The starting design was an antibody Fv docked against bacterial dihydrofolate reductase, with its heavy chain over a patch of helices and loops and its light chain along a neighbouring loop. Every structure and binding effect here came from computational prediction, and none was measured.

Target: MYSKKPTYILIAAMADNRVIGNKGQLPWHLPEDLQNFKRLTTGGVIIMGRKTYESIGRPLPNRRNIVLSSQGIEKEGIEAFPTIPEMLGVLENEGIDKVFIIGGQKIYEEFLKMQLVDEVWLSKIPGHYEGDVFLAEFEKNFEKQKVEQFETFQFIRYRKKEHI

Starting design: VH: QVQLVQSGAEVKKPGASVKVSCKASGYTSYFNWMHWVRQAPGQGLEWMGETILFFPDATYNEKFKGKATMTRDTSTSTAYMELSSLRSEDTAVYYCTIWDNELQALAYWGQGTLVTVSS VL: DIVMTQTPLSLSVTPGQPASISCRSSQSLVDSNGNIYLEWYLQKPGQSPKLLIYKNSNRFSGVPDRFSGSGSGTDFTLKISRVEAEDVGVYYCFQSWSTTVTFGQGTKLEIK

H: and L: mark the binder's heavy and light chains, each numbered sequentially rather than by an antibody scheme. Unprefixed residues belong to the target.

H:Trp33 lay along the stretch from Arg58 to Pro61, while H:Glu50 formed a salt bridge with Arg58. CDR-H2 met the helix carrying Leu34, Phe37 and Lys38, and CDR-H3 hydrogen-bonded to the backbone from Ser55 to Gly57. The light chain reached Gly72 and Glu74 through Glu76. Each step was compared with the parent, the best design up to that point.

## Step 1: H:55 and H:56

With H:p.Phe55Leu + H:p.Pro56Leu, the binder was predicted to bind more tightly, and it became the parent. In CDR-H2, H:Phe55 had rested against Leu34, Phe37, Lys38 and Arg63, whereas leucine settled against Phe37 and Leu60. H:Leu56 kept proline's backbone hydrogen bond to Lys38 but not its packing there. A flexible aliphatic side chain may have fitted this hydrophobic patch better, or removing proline may have relaxed the loop. The two contributions could not be separated.

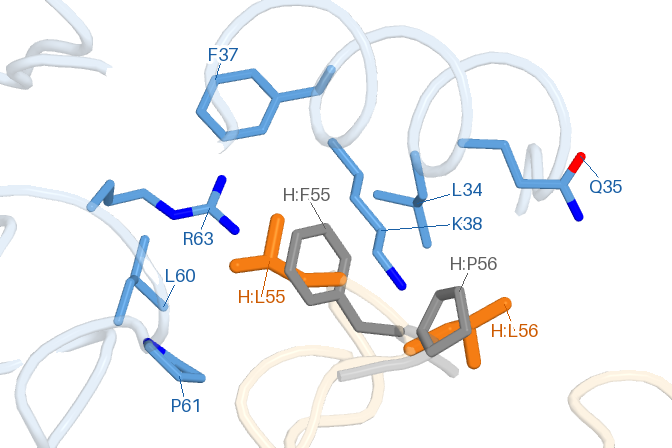
H:p.Phe55Leu + H:p.Pro56Leu near Phe37, Lys38 and Leu60, with old side chains in gray, new ones in orange and target residues in blue. Each close-up shows one of several predicted models, with close polar atoms joined by dashes; only those that persist from model to model count as bonds in the text.

## Step 2: H:54

Predicted affinity after H:p.Phe54Ala stood above the parent's, so the replacement was kept. The CDR-H2 phenylalanine had leaned on Leu34, while alanine only grazed Leu34 and Gln35. H:Glu50 gained packing against Arg58, but several other contacts disappeared. The contacts gave no clear explanation, although the ring may have crowded the loop against the helix.

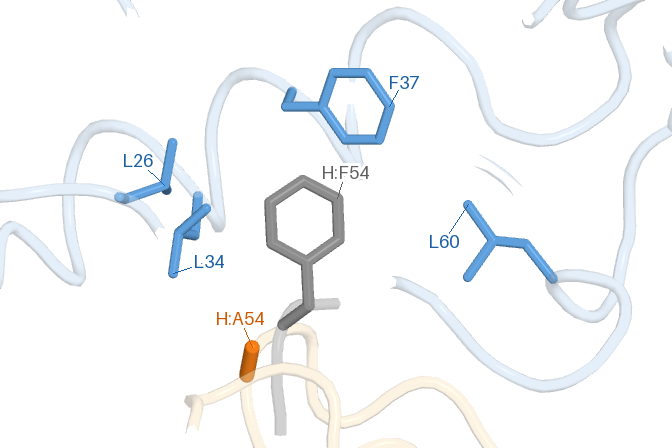
H:p.Phe54Ala with Leu26, Leu34, Phe37 and Leu60.

## Step 3: L:96

The computed call for L:p.Ser96Asn was that binding stayed roughly flat, and the parent was retained. Both residues hydrogen-bonded to Lys75 through their backbone. This CDR-L3 contact did not use the side chain, which probably explained the tolerance.

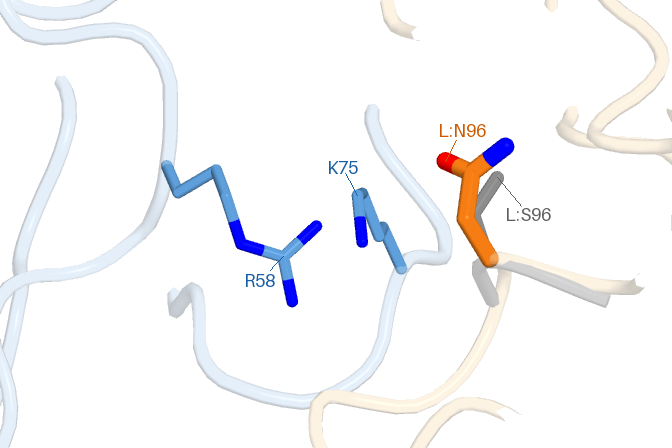
L:p.Ser96Asn with Arg58 and Lys75.

## Step 4: L:37

The binder bearing L:p.Tyr37Lys was modelled as engaging the target less tightly than the parent, and it was dropped. The CDR-L1 tyrosine had packed against Lys75, but lysine found no stable partner. An aromatic ring offers a good surface for a lysine's long hydrocarbon stem. The replacement removed that surface and may also have introduced charge repulsion.

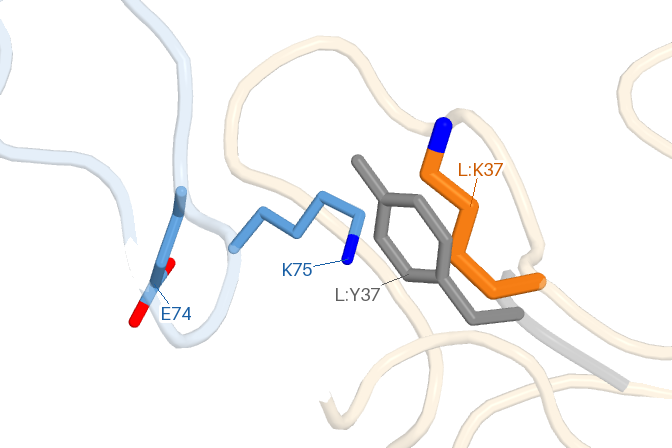
L:p.Tyr37Lys with Glu74 and Lys75.

## Step 5: H:29, H:57 and L:100

The predicted effect of H:p.Ser29Asp + H:p.Asp57Gly + L:p.Thr100Tyr was much weaker binding, so the parent stayed. H:Asp57 in CDR-H2 had formed salt bridges with Lys38 and Arg63 and packed against Lys38 and Pro61. Glycine merely brushed Lys38. H:29 remained at the fringe of Gln25, while L:100 lost its faint contact with Glu76 and neighbouring L:Thr99 lost a hydrogen bond to that residue. Removing an acid from between two basic residues was a plausible cause, though this step could not isolate it.

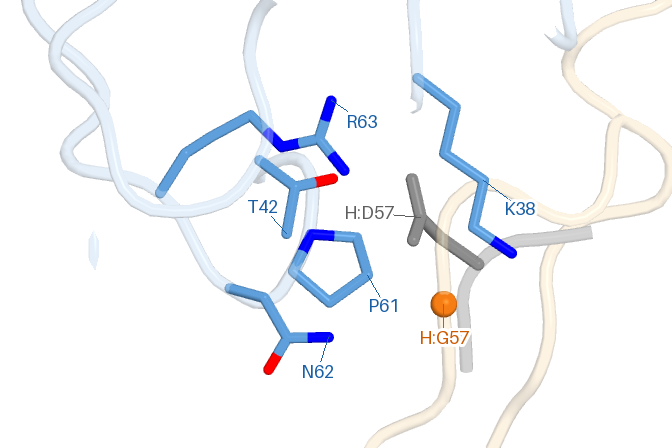
H:p.Asp57Gly with Lys38, Pro61 and Arg63.

## Step 6: H:31 and H:99

With H:p.Phe31Tyr + H:p.Trp99Phe, the modelled binder held the target about as tightly, and the parent was unchanged. In CDR-H1, tyrosine preserved the packing on Ile56 and added Ser55. In CDR-H3, phenylalanine lay against Arg58 as tryptophan had. Both positions remained aromatic, which apparently sufficed.

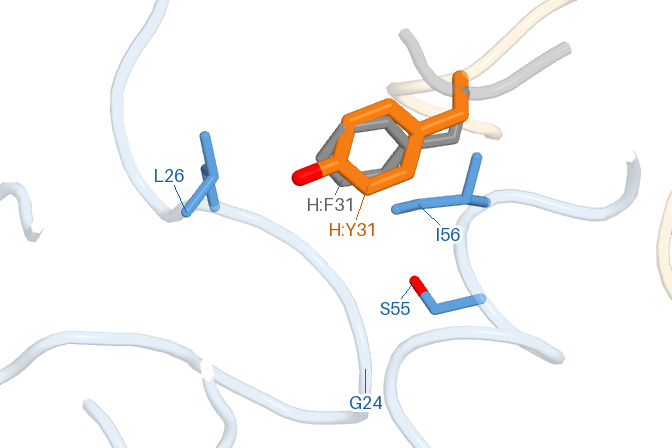
H:p.Phe31Tyr with Ser55 and Ile56.

## Step 7: H:31, H:33 and L:101

Computed affinity after H:p.Phe31Asn + H:p.Trp33Asp + L:p.Val101Trp fell far below the parent's, and the variant was discarded. H:Phe31 had covered Ile56, and H:Trp33 had hydrogen-bonded to the Ile56 backbone while packing from Arg58 to Pro61. L:Val101 had only just reached Arg58. The variant could not be placed reliably on the target, so its contacts were unknown. Trading two central rings for small polar groups probably stripped away essential surface, although the bulky new tryptophan could also have interfered.

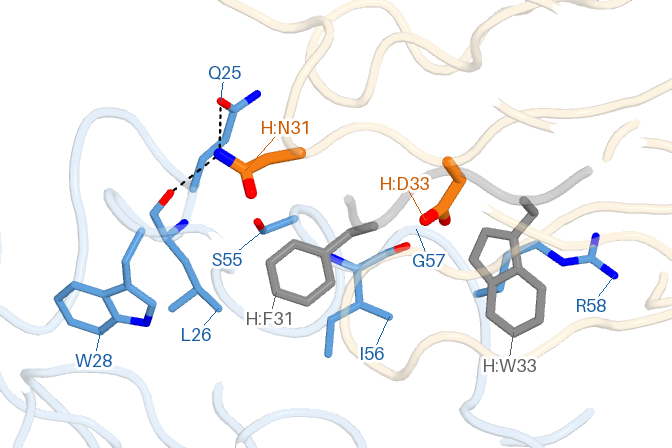
H:p.Trp33Asp + H:p.Phe31Asn with Ile56, Gly57 and Arg58.

## Step 8: H:104

For H:p.Gln104Thr, the prediction was essentially flat binding, and the parent remained. The CDR-H3 glutamine had hydrogen-bonded to the Gly57 backbone, while the shorter threonine made no lasting contact. Elsewhere, L:Asp31 gained packing on Ile73. The lost bond seemed dispensable, perhaps because water could take its place.

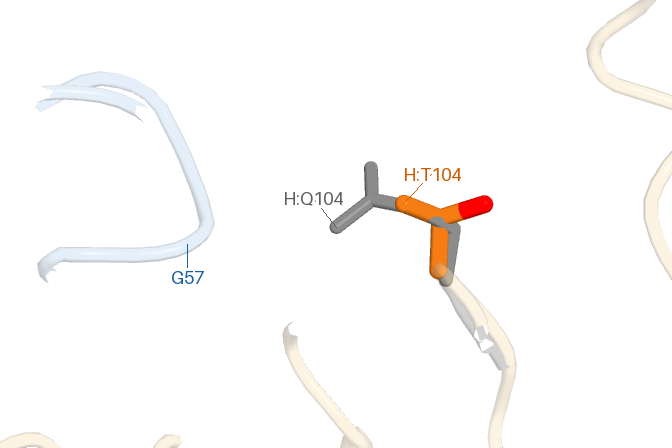
H:p.Gln104Thr with Gly57.

## Step 9: H:30, L:31 and L:96

The binder bearing H:p.Tyr30Thr + L:p.Asp31Gly + L:p.Ser96Asn was predicted to engage more tightly, and all three replacements were carried forward. In the parent, H:Tyr30 of CDR-H1 had only skimmed Trp28 and His29. Threonine hydrogen-bonded to Gln25 and the Leu26 backbone and packed against Leu26, as a short hydroxyl-bearing side chain can when close to a loop.

L:Gly31 gave up most of aspartate's contact with Glu74, possibly easing repulsion between the acids, and L:Tyr37 gained a hydrogen bond to the Glu74 backbone. L:Asn96 kept the backbone bond to Lys75. Since it had been neutral alone, the other two replacements were the likelier contributors.

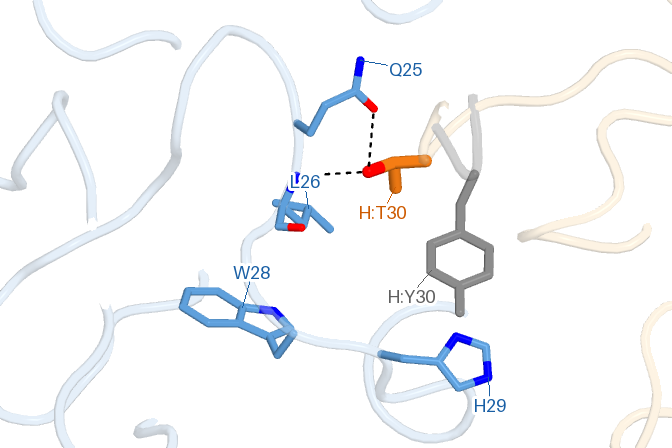
H:p.Tyr30Thr with Gln25, Leu26, Trp28 and His29.

## Step 10: H:52 and H:99

The expected effect of H:p.Ile52Leu + H:p.Trp99Phe was neither stronger nor weaker binding, so neither was adopted. Leucine in CDR-H2 loosened isoleucine's packing on Leu60, while H:Phe99 again rested on Arg58. L:Asn96 gained a hydrogen bond to Arg58, and L:Asn33 packed on Gly72, perhaps compensating. As in step 6, the smaller ring seemed adequate beside the arginine.

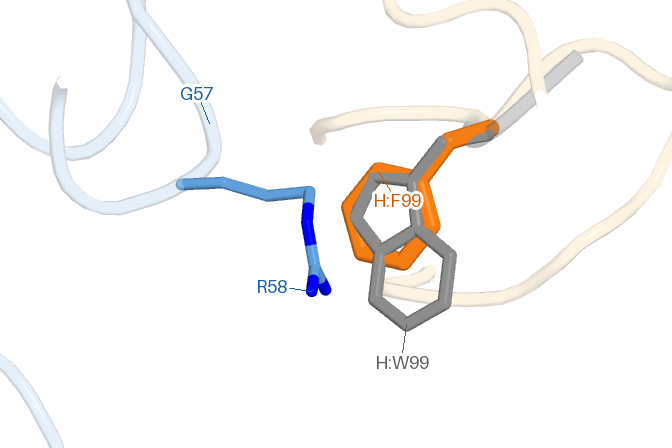
H:p.Trp99Phe with Gly57 and Arg58.

## Step 11: H:29 and L:31

With H:p.Ser29Asp + L:p.Gly31Ala, predicted binding was about as tight, and the parent stayed. Where the CDR-H1 serine had hardly reached Gln25, aspartate hydrogen-bonded to it and packed against it. Alanine, like glycine, only grazed Glu74. An added polar contact at the rim may have done little more than repay the cost of displacing water.

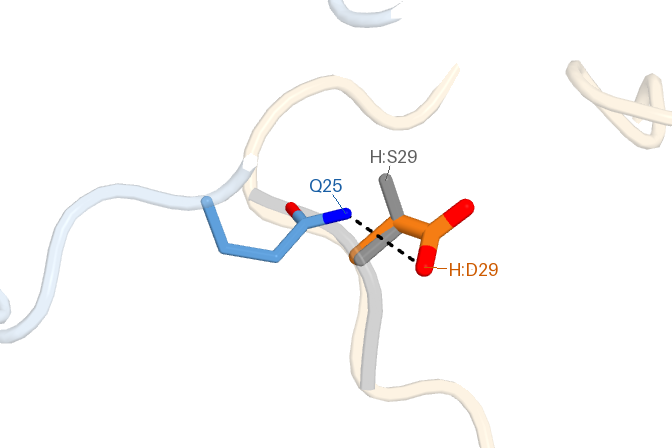
H:p.Ser29Asp with Gln25.

## Step 12: H:55 and H:56

Modelled affinity after H:p.Leu55Pro + H:p.Leu56His stood below the parent's, and the pair was dropped. By now H:Leu55 packed against Leu34, Phe37 and Leu60, with backbone hydrogen bonds to Gln35 and Lys38. Proline touched Leu34 and Lys38 but lost Phe37, Leu60 and both bonds. H:His56 preserved its position's backbone bond to Lys38. Suspicion therefore fell on proline, which is short, rigid and lacks a backbone NH.

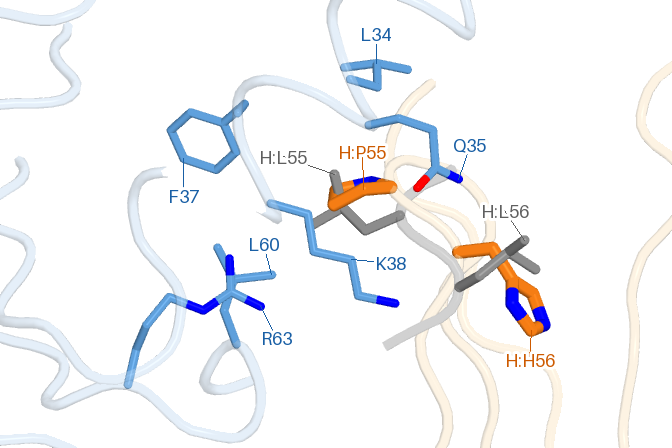
H:p.Leu55Pro + H:p.Leu56His with Leu34, Phe37, Lys38 and Leu60.

## Step 13: H:55, H:59 and L:97

The computed call for H:p.Leu55Val + H:p.Thr59Ser + L:p.Trp97Asn was that binding went sharply down, leaving the parent in place. Valine retained Phe37 and Leu60 but lost Leu34 and the backbone bonds. H:Ser59 packed on Pro61, which threonine had scarcely met. In CDR-L3, L:Trp97 had packed on Lys75 and Glu76 and bonded to both through its backbone, whereas asparagine only brushed that loop. Both chains lost a foothold, so no single replacement could be blamed.

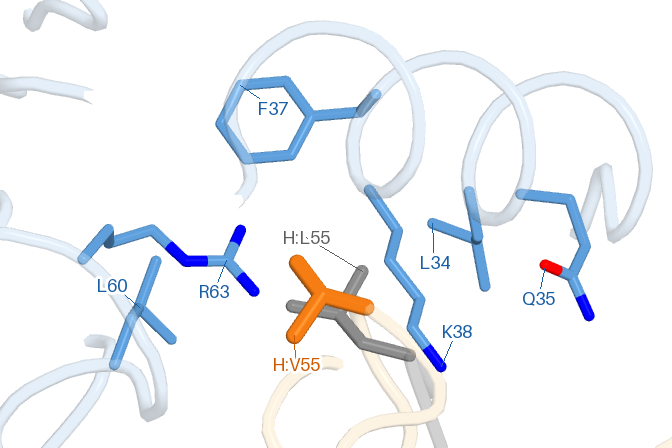
H:p.Leu55Val with Leu34, Phe37 and Leu60.

## Step 14: H:56 and L:32

The binder bearing H:p.Leu56Gln + L:p.Ser32Arg was expected to engage about as tightly as the parent, which was retained. H:Gln56 kept the backbone bond to Lys38. In CDR-L1, arginine kept serine's backbone bond to Glu74 and exchanged the side-chain hydrogen bond for packing and a salt bridge. Solvent screening and the cost of ordering a long side chain may have cancelled the benefit.

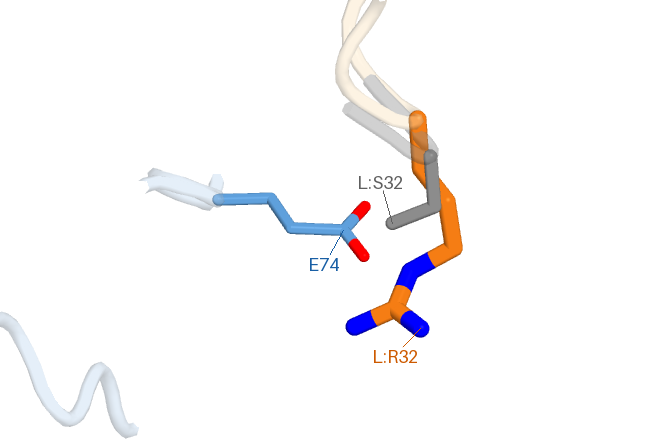
L:p.Ser32Arg with Glu74.

## Step 15: H:55

The predicted effect of H:p.Leu55His was weaker binding, and it was not kept. Histidine packed against Lys38 and Pro61 instead of Leu34, Phe37 and Leu60, and only the backbone bond to Lys38 survived. H:Thr30 also lost hydrogen bonds to Gln25 and Leu26. This lone replacement suggested that the hydrophobic patch suited leucine better than a polar ring.

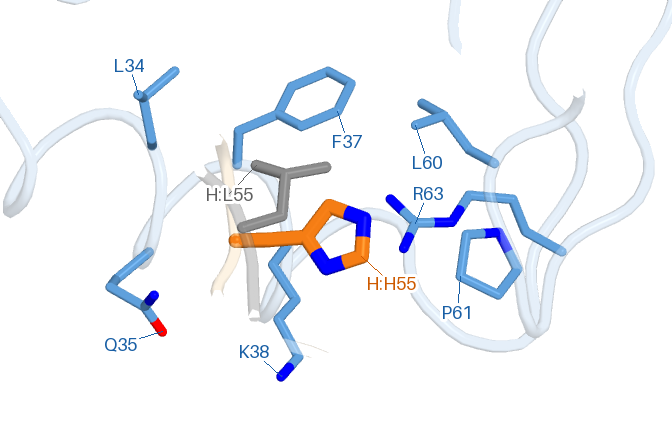
H:p.Leu55His with Leu34, Phe37, Lys38, Leu60 and Pro61.

## Step 16: H:57

With H:p.Asp57Gly, the binder was predicted to bind less tightly, so the parent stood. The salt bridge with Arg63 vanished, and packing on Lys38 and Pro61 faded. H:Leu55 also lost Leu34 and Gln35, suggesting that aspartate helped seat the whole loop. The loss was milder than in step 5, where the parent differed and other replacements may have added to the damage.

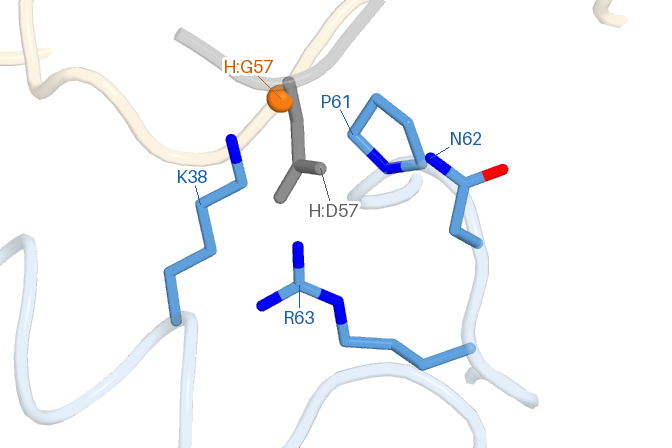
H:p.Asp57Gly with Lys38, Pro61 and Arg63.

## The resulting design

The best design came from step 9 and carried H:p.Tyr30Thr + H:p.Phe54Ala + H:p.Phe55Leu + H:p.Pro56Leu + L:p.Asp31Gly + L:p.Ser96Asn. Its interface was modelled with confidence, and it was predicted to bind far better than the starting design.

Final design: VH: QVQLVQSGAEVKKPGASVKVSCKASGYTSTFNWMHWVRQAPGQGLEWMGETILALLDATYNEKFKGKATMTRDTSTSTAYMELSSLRSEDTAVYYCTIWDNELQALAYWGQGTLVTVSS VL: DIVMTQTPLSLSVTPGQPASISCRSSQSLVGSNGNIYLEWYLQKPGQSPKLLIYKNSNRFSGVPDRFSGSGSGTDFTLKISRVEAEDVGVYYCFQNWSTTVTFGQGTKLEIK

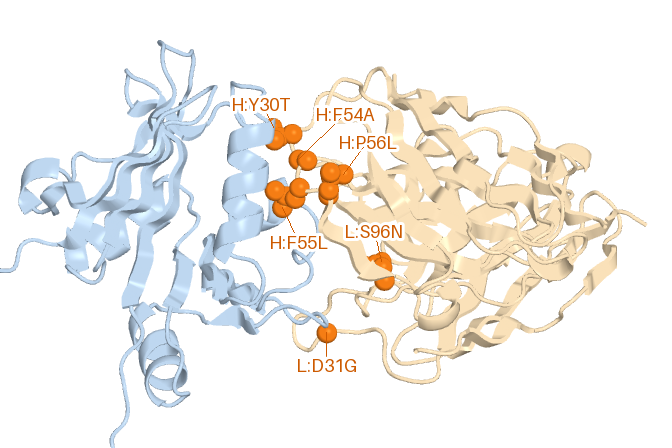
The whole final complex, with the target in pale blue, the binder in pale orange and side chains that differ from the start as orange spheres.

## What the target wanted

Single replacements gave the clearest guidance. The predictions favoured leucine at H:55 against Leu34, Phe37 and Leu60, with a small neighbour at H:54. They also favoured aspartate at H:57 beside Lys38 and Arg63, and tyrosine at L:37 against Lys75.

Combined replacements pointed less firmly to aromatic rings at H:31 on Ile56, H:33 along Arg58 to Pro61, H:99 on Arg58 and L:97 on Lys75 and Glu76. They likewise supported threonine at H:30 by Gln25 and Leu26, and a small uncharged residue at L:31. H:Glu50 retained its salt bridge to Arg58 in the final design but was never varied.

H:29, H:56, H:104, L:32 and L:96 tolerated change, and extra polar contacts at H:29 or L:32 brought no evident gain. The predictions argued against shrinking the central rings to small polar residues, removing the acid at H:57, placing lysine beside Lys75, or giving up leucine's fit at H:55.